# Nanobody changes at the surface of a Caenorhabditis PAZ domain-containing protein

Target, a Caenorhabditis PAZ domain-containing protein (possibly a single domain): MSRFRIPRSPFWLSPCKDDEIDFFLKDAITHNGHHLENLSPSITEKYTSFLNQPKILHVWDTITYETVPLPIIIHDYIATYTRMLHNRRSVAEVYLEDYGYALTFPFSPVIADVLGRYHPIEVCAVRIQNPSVNSDID

Starting nanobody (VHH): QVQLQESGGGLVQAGGSLRLSCTTSGFIFGNLVISWFRQAPGEEREFVGRIVGINGRTRYADSVKGRFTISRDNAKNTFYLQMNSLKTEDTAVYYCAATDIFTNDDYWGQGTQVTVSS

Predicted structure:
Amino acid sequence: MSRFRIPRSPFWLSPCKDDEIDFFLKDAITHNGHHLENLSPSITEKYTSFLNQPKILHVWDTITYETVPLPIIIHDYIATYTRMLHNRRSVAEVYLEDYGYALTFPFSPVIADVLGRYHPIEVCAVRIQNPSVNSDID
Amino acid sequence: QVQLQESGGGLVQAGGSLRLSCTTSGFIFGNLVISWFRQAPGEEREFVGRIVGINGRTRYADSVKGRFTISRDNAKNTFYLQMNSLKTEDTAVYYCAATDIFTNDDYWGQGTQVTVSS
């Protein structure tokens, strides 16, 4: 049975404030009834659009603890088959070999950042500004 | 259709307890942030607390910390506000509100009256 988890914040990121929410992107995707290894282009476009909204404060990789700077694109490139920029290894191989992390969803898409890096969608966390907290409700 | 319905309000003596319910329908439960607000006559609406549907994390206004607890029951599509150690200043109409984290759409219930007598 799926569990909702709160992602660990990187050391360079301040603790989550009262009006902020941290969550794994994969949990939002699966909660909406989508399977990470069977995302259509229209669904990846939906989440790409979401990740670039102004309420998105931070996106980070929970394995490497790198910032994923905006603008973000969720590609239909699959982590097992997609090679890292300037690297002969696939995204899946890099995470296993360099970080000891075996992907749960090796046939899921990657997220590309503006620096040309690829992050498996399953490792990405998001911090959003909570739109319903006191100063935003009238 | 999307609906929110509060229930459980009423009259209670100071020091007593009351549990409010917010039943949701037509929502994807994990996409919601559920907030409780209250408004006394002639006053601005005041944040009471919230729960994040996707991870269950809660936050409370300082005025209610330690006395009020928000919880959820996914099977019943219901969120709860448990109010303990009630004070006369807790008298207000209590509203639940839902915000969808993807669309930013806000939805409000009609409110339920809580009256705390001395």
């Amino acid at each position: 049975m799926s569990r909702f988890r709160i992602p660990r914040s990187p050391f360079w990121l301040s603790p989550c404030k009262d009006d902020e929410i941290d969550f794994f992107l994969k949990d939002a995707i699966t909660h909406n009834g989508h399977h990470l290894e069977n995302l259509s282009p229209s669904i990846t476009e939906k989440y790409t659009s979401f990740l670039n909204q102004p309420k998105i404060l931070h996106v980070w990789d929970t394995i490497t603890y790198e910032t994923v700077p905006l603008p973000i694109i969720i590609h239909d490139y699959i982590a097992t088959y997609t090679r890292m920029l300037h690297n002969r290894r696939s995204v899946a191989e890099v995470y296993l070999e360099d970080y000891g992390y075996a992907l749960t969803f090796p046939f899921s898409p990657v997220i590309a950042d503006v620096l040309g890096r690829y992050h498996p969608i399953e490792v990405c966390a998001v911090r959003i500004q909570n739109p319903s907290v006191n100063s935003d409700i009238d | 259709q999307v609906q929110l319905q509060e229930s459980g309000g009423g009259l209670v003596q100071a020091g007593g307890s009351l549990r409010l319910s917010c039943t949701t329908s037509g929502f994807i439960f994990g996409n919601l942030v559920i907030s409780w607000f209250r408004q006394a006559p002639g006053e601005e609406r005041e944040f009471v607390g919230r729960i994040v549907g996707i991870n269950g994390r809660t936050r409370y206004a300082d005025s209610v910390k330690g006395r009020f607890t928000i919880s959820r029951d996914n099977a019943k599509n219901t969120f709860y506000l448990q109010m303990n150690s009630l004070k006369t200043e807790d008298t207000a109409v209590y509203y639940c509100a839902a915000t969808d984290i993807f669309t930013n759409d806000d939805y409000w219930g009609q409110g339920t009256q809580v009256t705390v007598s001395s």

The site on the target spanned strand residues Glu20 to Phe23 and Ile128, helical residues including Ala28, His31, Asn32, Tyr47 and Phe50, and loops bearing Ile6, Asp18, Lys55 and Asn130 to Ile137. All structures and binding outcomes were predictions from modeled interfaces, not measurements.

Every change was made in the nanobody, and each mutant was built on and compared with the running best. Numbering is sequential along each chain and follows no antibody scheme.

## CDR2 and CDR3 across the strands and helices

The first mutant was R50Q + V52M + T99N. In CDR2, Arg50 had hydrogen-bonded to the target backbone at Asp18 and Glu20, and Val52 had rested on Ile21, while Thr99 in CDR3 had met target Pro131. The mutant ranked lower and was dropped. It could not be placed reliably on the target. Glutamine may have been too short to replace arginine's bonds, but no change was isolated.

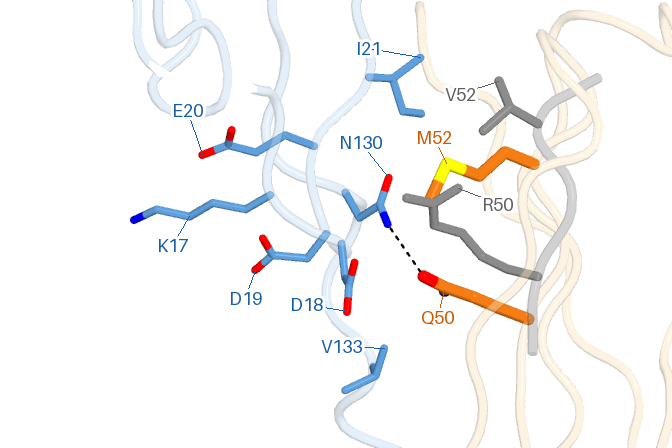
R50Q and V52M are shown near target Asp18, Glu20 and Ile21, with old side chains gray, new ones orange and target residues blue. These views use one predicted model apiece and draw its polar contacts as dashes; a bond that most other predictions lack is treated as absent in the text.

R57D + F102L altered Arg57 in CDR2, which had touched target Ile6 and Cys16, and Phe102 in CDR3, which had lain against target Tyr47 and Phe50. The pair was predicted to stabilize the complex and became the running best. Asp57 retained only Ile6, and Leu102 kept both aromatic partners. Binder Val33 gained contact with Ile21 and binder Arg59 bonded to the Cys16 backbone, although Arg50 lost its bond to Asp18. Removing a positive charge near Arg59 may have let that side chain settle differently, though either change could have supplied the gain.

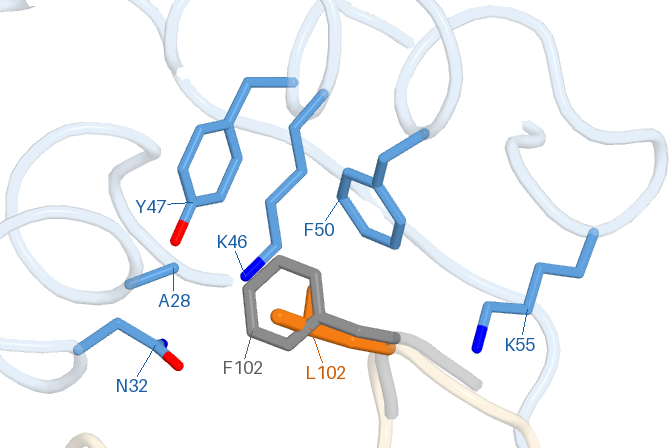
F102L is shown beside target Tyr47 and Phe50.

In S35T + N55D + L102F, Ser35 of CDR1 had lacked a steady partner, Asn55 of CDR2 had touched target Ile6 and bonded to the Asp22 backbone, and Leu102 had met Tyr47 and Phe50. The predicted effect was strongly negative, and no dependable binding geometry emerged. One possible cause was that aspartate lacks asparagine's hydrogen-bond donor and would bring a negative charge to an acidic strand.

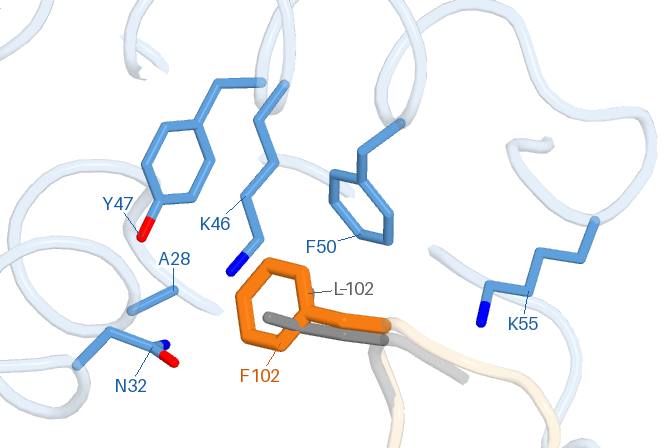
L102F is shown with target Ala28, Tyr47 and Phe50.

I54M replaced a CDR2 isoleucine that had nestled among target Phe23, Asp27, Ala28 and His31, with its backbone bonded to His31. The change was predicted to be tolerated, without gain, so Ile54 stayed. Methionine kept the same neighbors but lost the hydrogen bond, suggesting that either hydrophobic side chain could fill this patch.

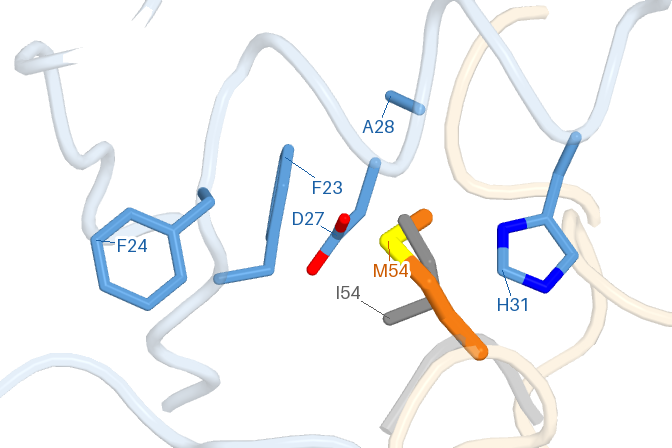
I54M is shown among target Phe23, Asp27, Ala28 and His31.

N55W changed only the asparagine that had contacted target Ile6 and the Asp22 backbone. This mutant was expected to be a far weaker binder. Its placement was uncertain, but the bulky indole probably could not reproduce the small amide's close approach to the strand.

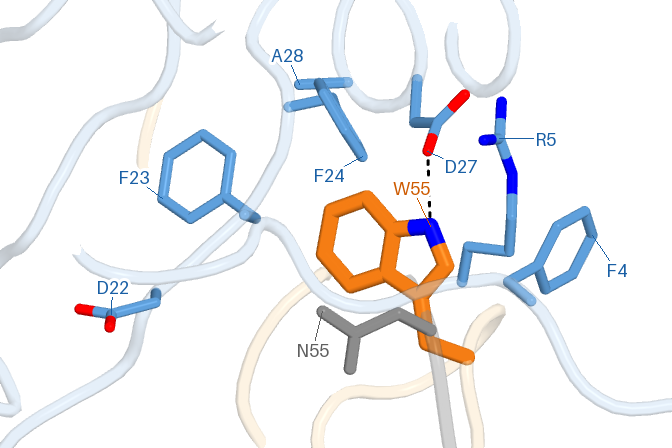
N55W is shown near target Arg5, Asp22 and Phe23.

G30K + G56D + I101R introduced charges into all three CDRs. Gly30 had grazed target His31 and Gly56 had grazed Phe4, while Ile101 had sat against target Phe23 and Ile128 with its backbone bonded to Lys55. The mutant ranked far lower and gave no trustworthy pose. Burying arginine in a hydrophobic patch was a plausible cost, although losing either glycine could also have strained a loop.

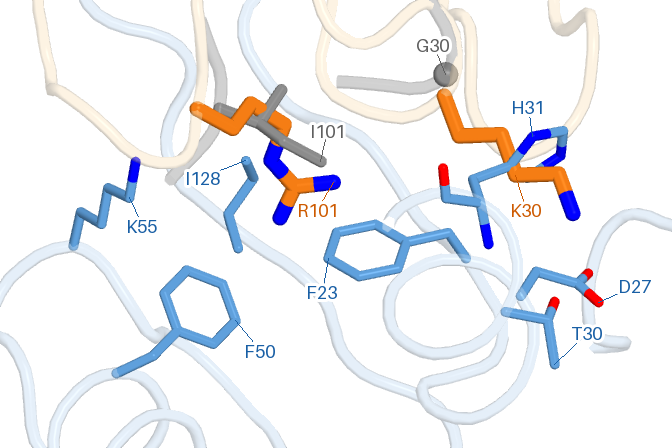
I101R and G30K are laid onto the earlier design's pose, near target Phe23, His31, Lys55 and Ile128.

N55L + R59H + I101M again altered Asn55 at the target's Asp22 backbone and Ile101 at Phe23 and Ile128. It also replaced Arg59 in CDR2, which had touched target Cys16, bonded to its backbone and formed a salt bridge with Asp18. The combination was predicted to be highly damaging. New contacts could not be assigned, but leucine's side chain cannot hydrogen-bond, and the shorter, mostly neutral histidine was unlikely to preserve the salt bridge.

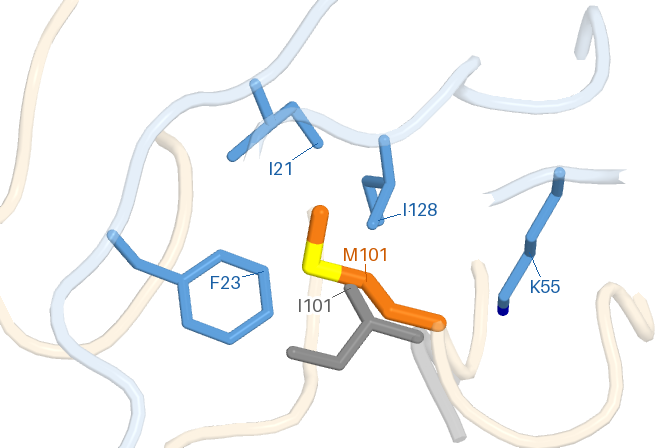
I101M is laid onto the earlier design's pose, near target Phe23, Lys55 and Ile128.

## CDR1 and neighboring loops around target Ile21 and His31

V33H replaced the CDR1 valine that had leaned on target Ile21. It was predicted to destabilize the complex greatly, and the binder had no well-defined position. A larger, polar ring probably fitted poorly where a compact aliphatic group had met the isoleucine.

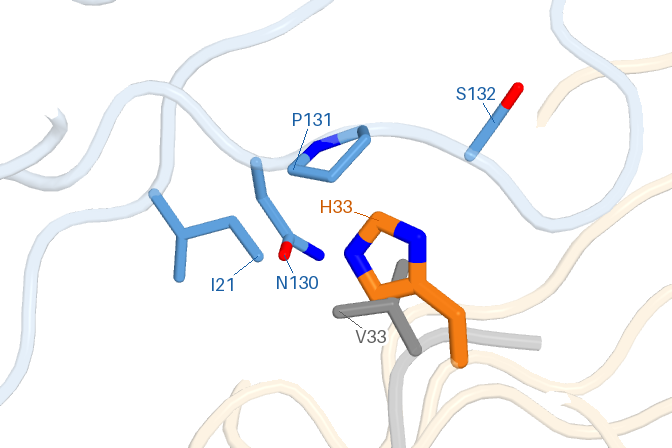
V33H is shown beside target Ile21, Asn130 and Pro131.

T99L changed a threonine that only brushed target Asn130 and Pro131 in the running best. The mutant ranked about the same and was not kept. Leucine lay more fully against both residues, and the binder's framework Phe47 reached target Val133. The contacts did not explain why this added packing brought no benefit.

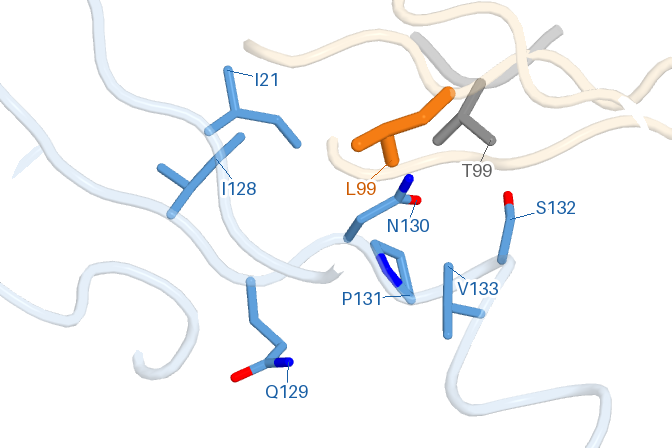
T99L is shown with target Ile128, Asn130 and Pro131.

G30Y added a ring where glycine had made only glancing contact with target His31. The predicted effect was neutral, and Gly30 remained. Tyrosine met target Phe4 and His31, but binder Ile28 lost contact with Asn32, so gain and loss may have canceled.

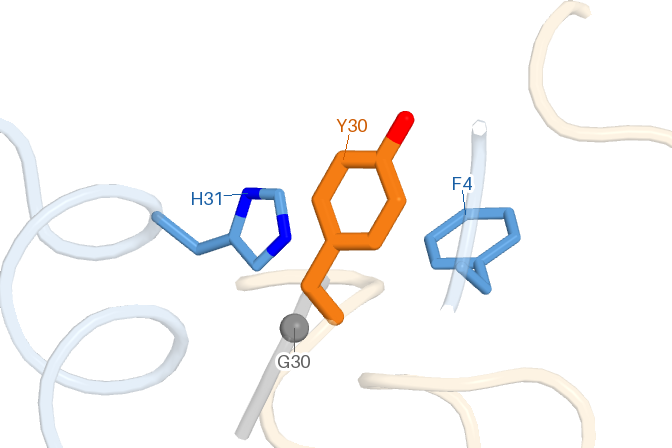
G30Y is shown beside target Phe4 and His31.

N31D altered the CDR1 asparagine that had hydrogen-bonded to target Asn32. The mutant was expected to be a weaker binder. Aspartate lost that bond and only skimmed target Ala28, His31 and Asn32. Because the two side chains are nearly identical in shape, the neutral amide and its ability to donate a hydrogen bond probably mattered.

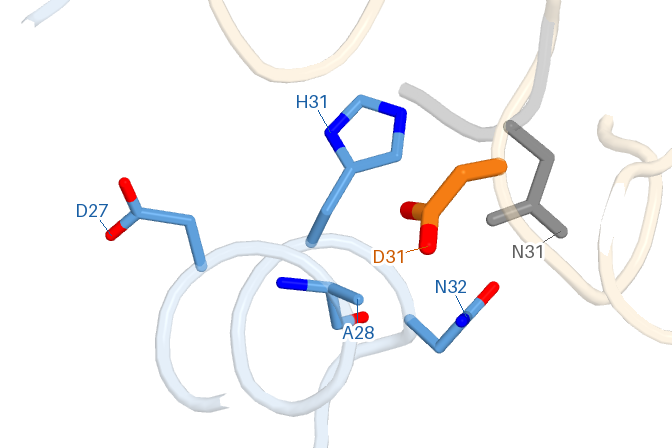
N31D is shown near target Ala28, His31 and Asn32.

V33S + N55W replaced both the valine on target Ile21 and the asparagine at Ile6 and the Asp22 backbone. It ranked far lower, with no reliable model of the complex. N55W alone had been similarly damaging, so the effect of serine remained unknown.

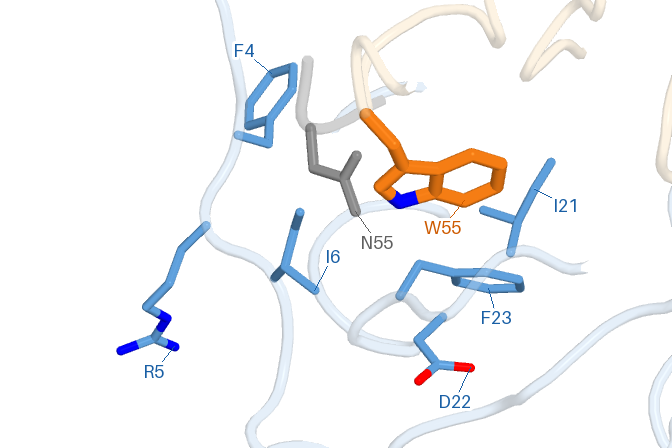
N55W is shown with target Ile6, Ile21 and Asp22.

## CDR3 and its neighbors along the target's loops and helices

T103D changed a CDR3 threonine that had no consistent contact with the target. It was predicted to be advantageous and joined R57D + F102L in the running best. The Asp103 backbone bonded to target Lys55, while binder Asn104 lost its bond to that lysine. Binder Phe47 and Asn55 gained contacts with Asp18 and Arg5, respectively, and binder Ile28 and Arg72 lost theirs with Asn32 and Phe4. A negative charge near Lys55 may have helped position the loop, although no salt bridge appeared.

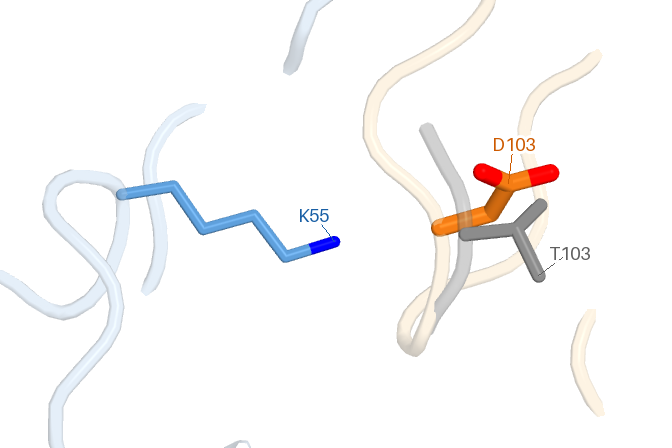
T103D is shown beside target Lys55.

I28T + D57R + L102F combined a CDR1 change with two reversions. Ile28 had lightly touched target His31 and Asn32, Asp57 had met Ile6, and Leu102 had rested on Tyr47 and Phe50. The predicted effect was strongly negative. All three positions kept their partners, and Phe102 added target Ala28. Binder Arg50 and Arg72 regained earlier contacts, but Phe47, Asn55 and Arg59 lost packing against target Asp18, Arg5 and Cys16, respectively. Restoring Arg57 may have disturbed its CDR2 neighbors, though this mutant could not establish that.

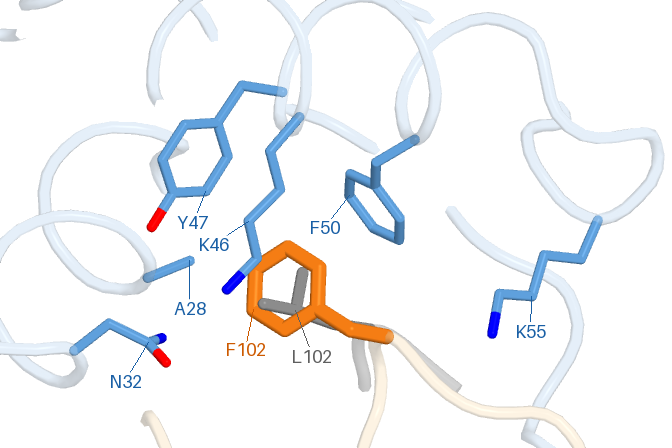
L102F is shown among target Ala28, Asn32, Tyr47 and Phe50.

In G30N + T99F + D106Q, Gly30 had skimmed target His31, Thr99 had touched Pro131, and Asp106 of CDR3 had met Ser132 and bonded to Ser135. The mutant ranked higher and became the running best. Asn30 settled against His31, and Phe99 spanned target Ile21, Ile128, Asn130 and Pro131. Gln106 bonded to Ser132, Ser135 and the Pro131 backbone. In the framework, Phe47 gained target Val133, while Arg45 lost its bond to the Ser135 backbone. The ring may have helped by reaching hydrophobic residues that leucine had missed, and the amide by donating hydrogen bonds, but their contributions were not separated.

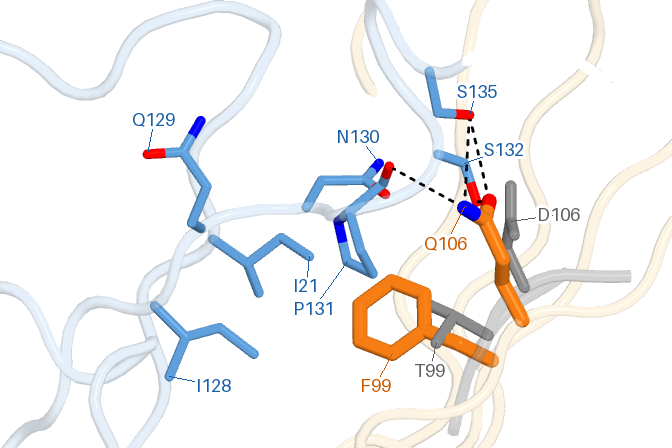
T99F and D106Q are shown with target Ile21, Ile128, Pro131, Ser132 and Ser135.

L102F was then made alone, at the leucine facing target Tyr47 and Phe50. It was predicted to be tolerated but no better, so Leu102 stayed. Phenylalanine kept both partners, binder Gln106 added a bond to the Ser132 backbone, and binder Ile101 lost contact with Ala28. This near equivalence suggested that earlier outcomes involving position 102 owed more to the accompanying changes, although the backgrounds differed.

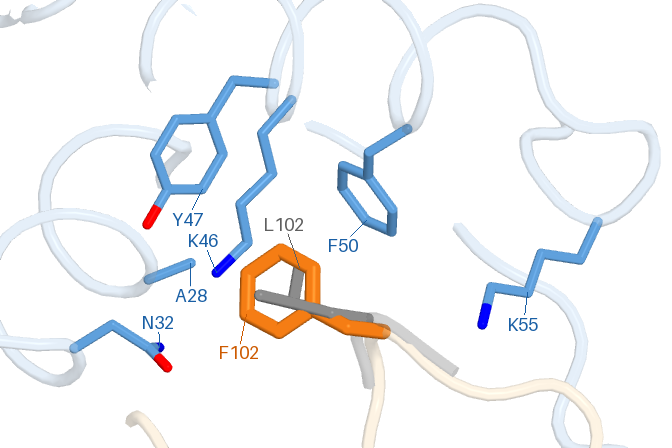
L102F is shown facing target Tyr47 and Phe50.

## The whole interface

The overall best design carried G30N + R57D + T99F + F102L + T103D + D106Q. It ranked far higher than the start, and its interface was modeled with confidence.

Final nanobody: QVQLQESGGGLVQAGGSLRLSCTTSGFIFNNLVISWFRQAPGEEREFVGRIVGINGDTRYADSVKGRFTISRDNAKNTFYLQMNSLKTEDTAVYYCAAFDILDNDQYWGQGTQVTVSS

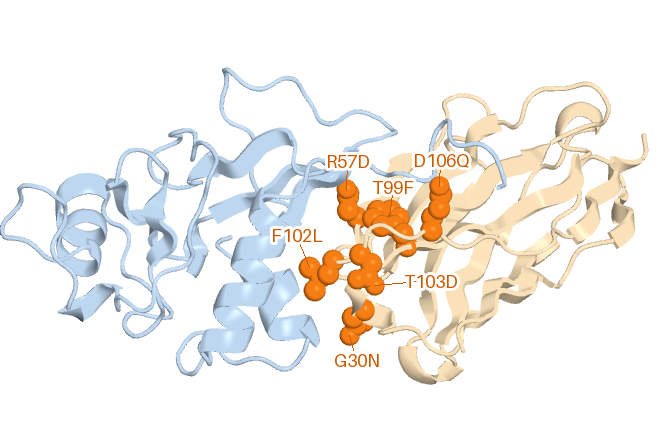
The final complex is shown with the target pale blue, the binder pale orange and side chains that differ from the start as orange spheres.

The predictions favored a hydrophobic center on the binder: compact Val33 and Val52 on target Ile21, isoleucine or methionine at 54 near Phe23, Ile101 against Phe23 and Ile128, and leucine or phenylalanine at 102 against Tyr47 and Phe50. Around it they favored amides at 31 and 55 for target Asn32 and the Asp22 backbone, and aspartate at 103 near Lys55. Arg50 and Arg59 suited the target's acidic stretch, though they were changed only in combinations. Likewise, Asp57, an aromatic ring at 99 and amides at 30 and 106 were favored only alongside other changes.

The clearest things to avoid were histidine at 33, tryptophan at 55 and aspartate at 31. Every mutant that replaced Asn55 or Ile101 ranked far lower, so the predictions favored keeping both, with firmer evidence for Asn55.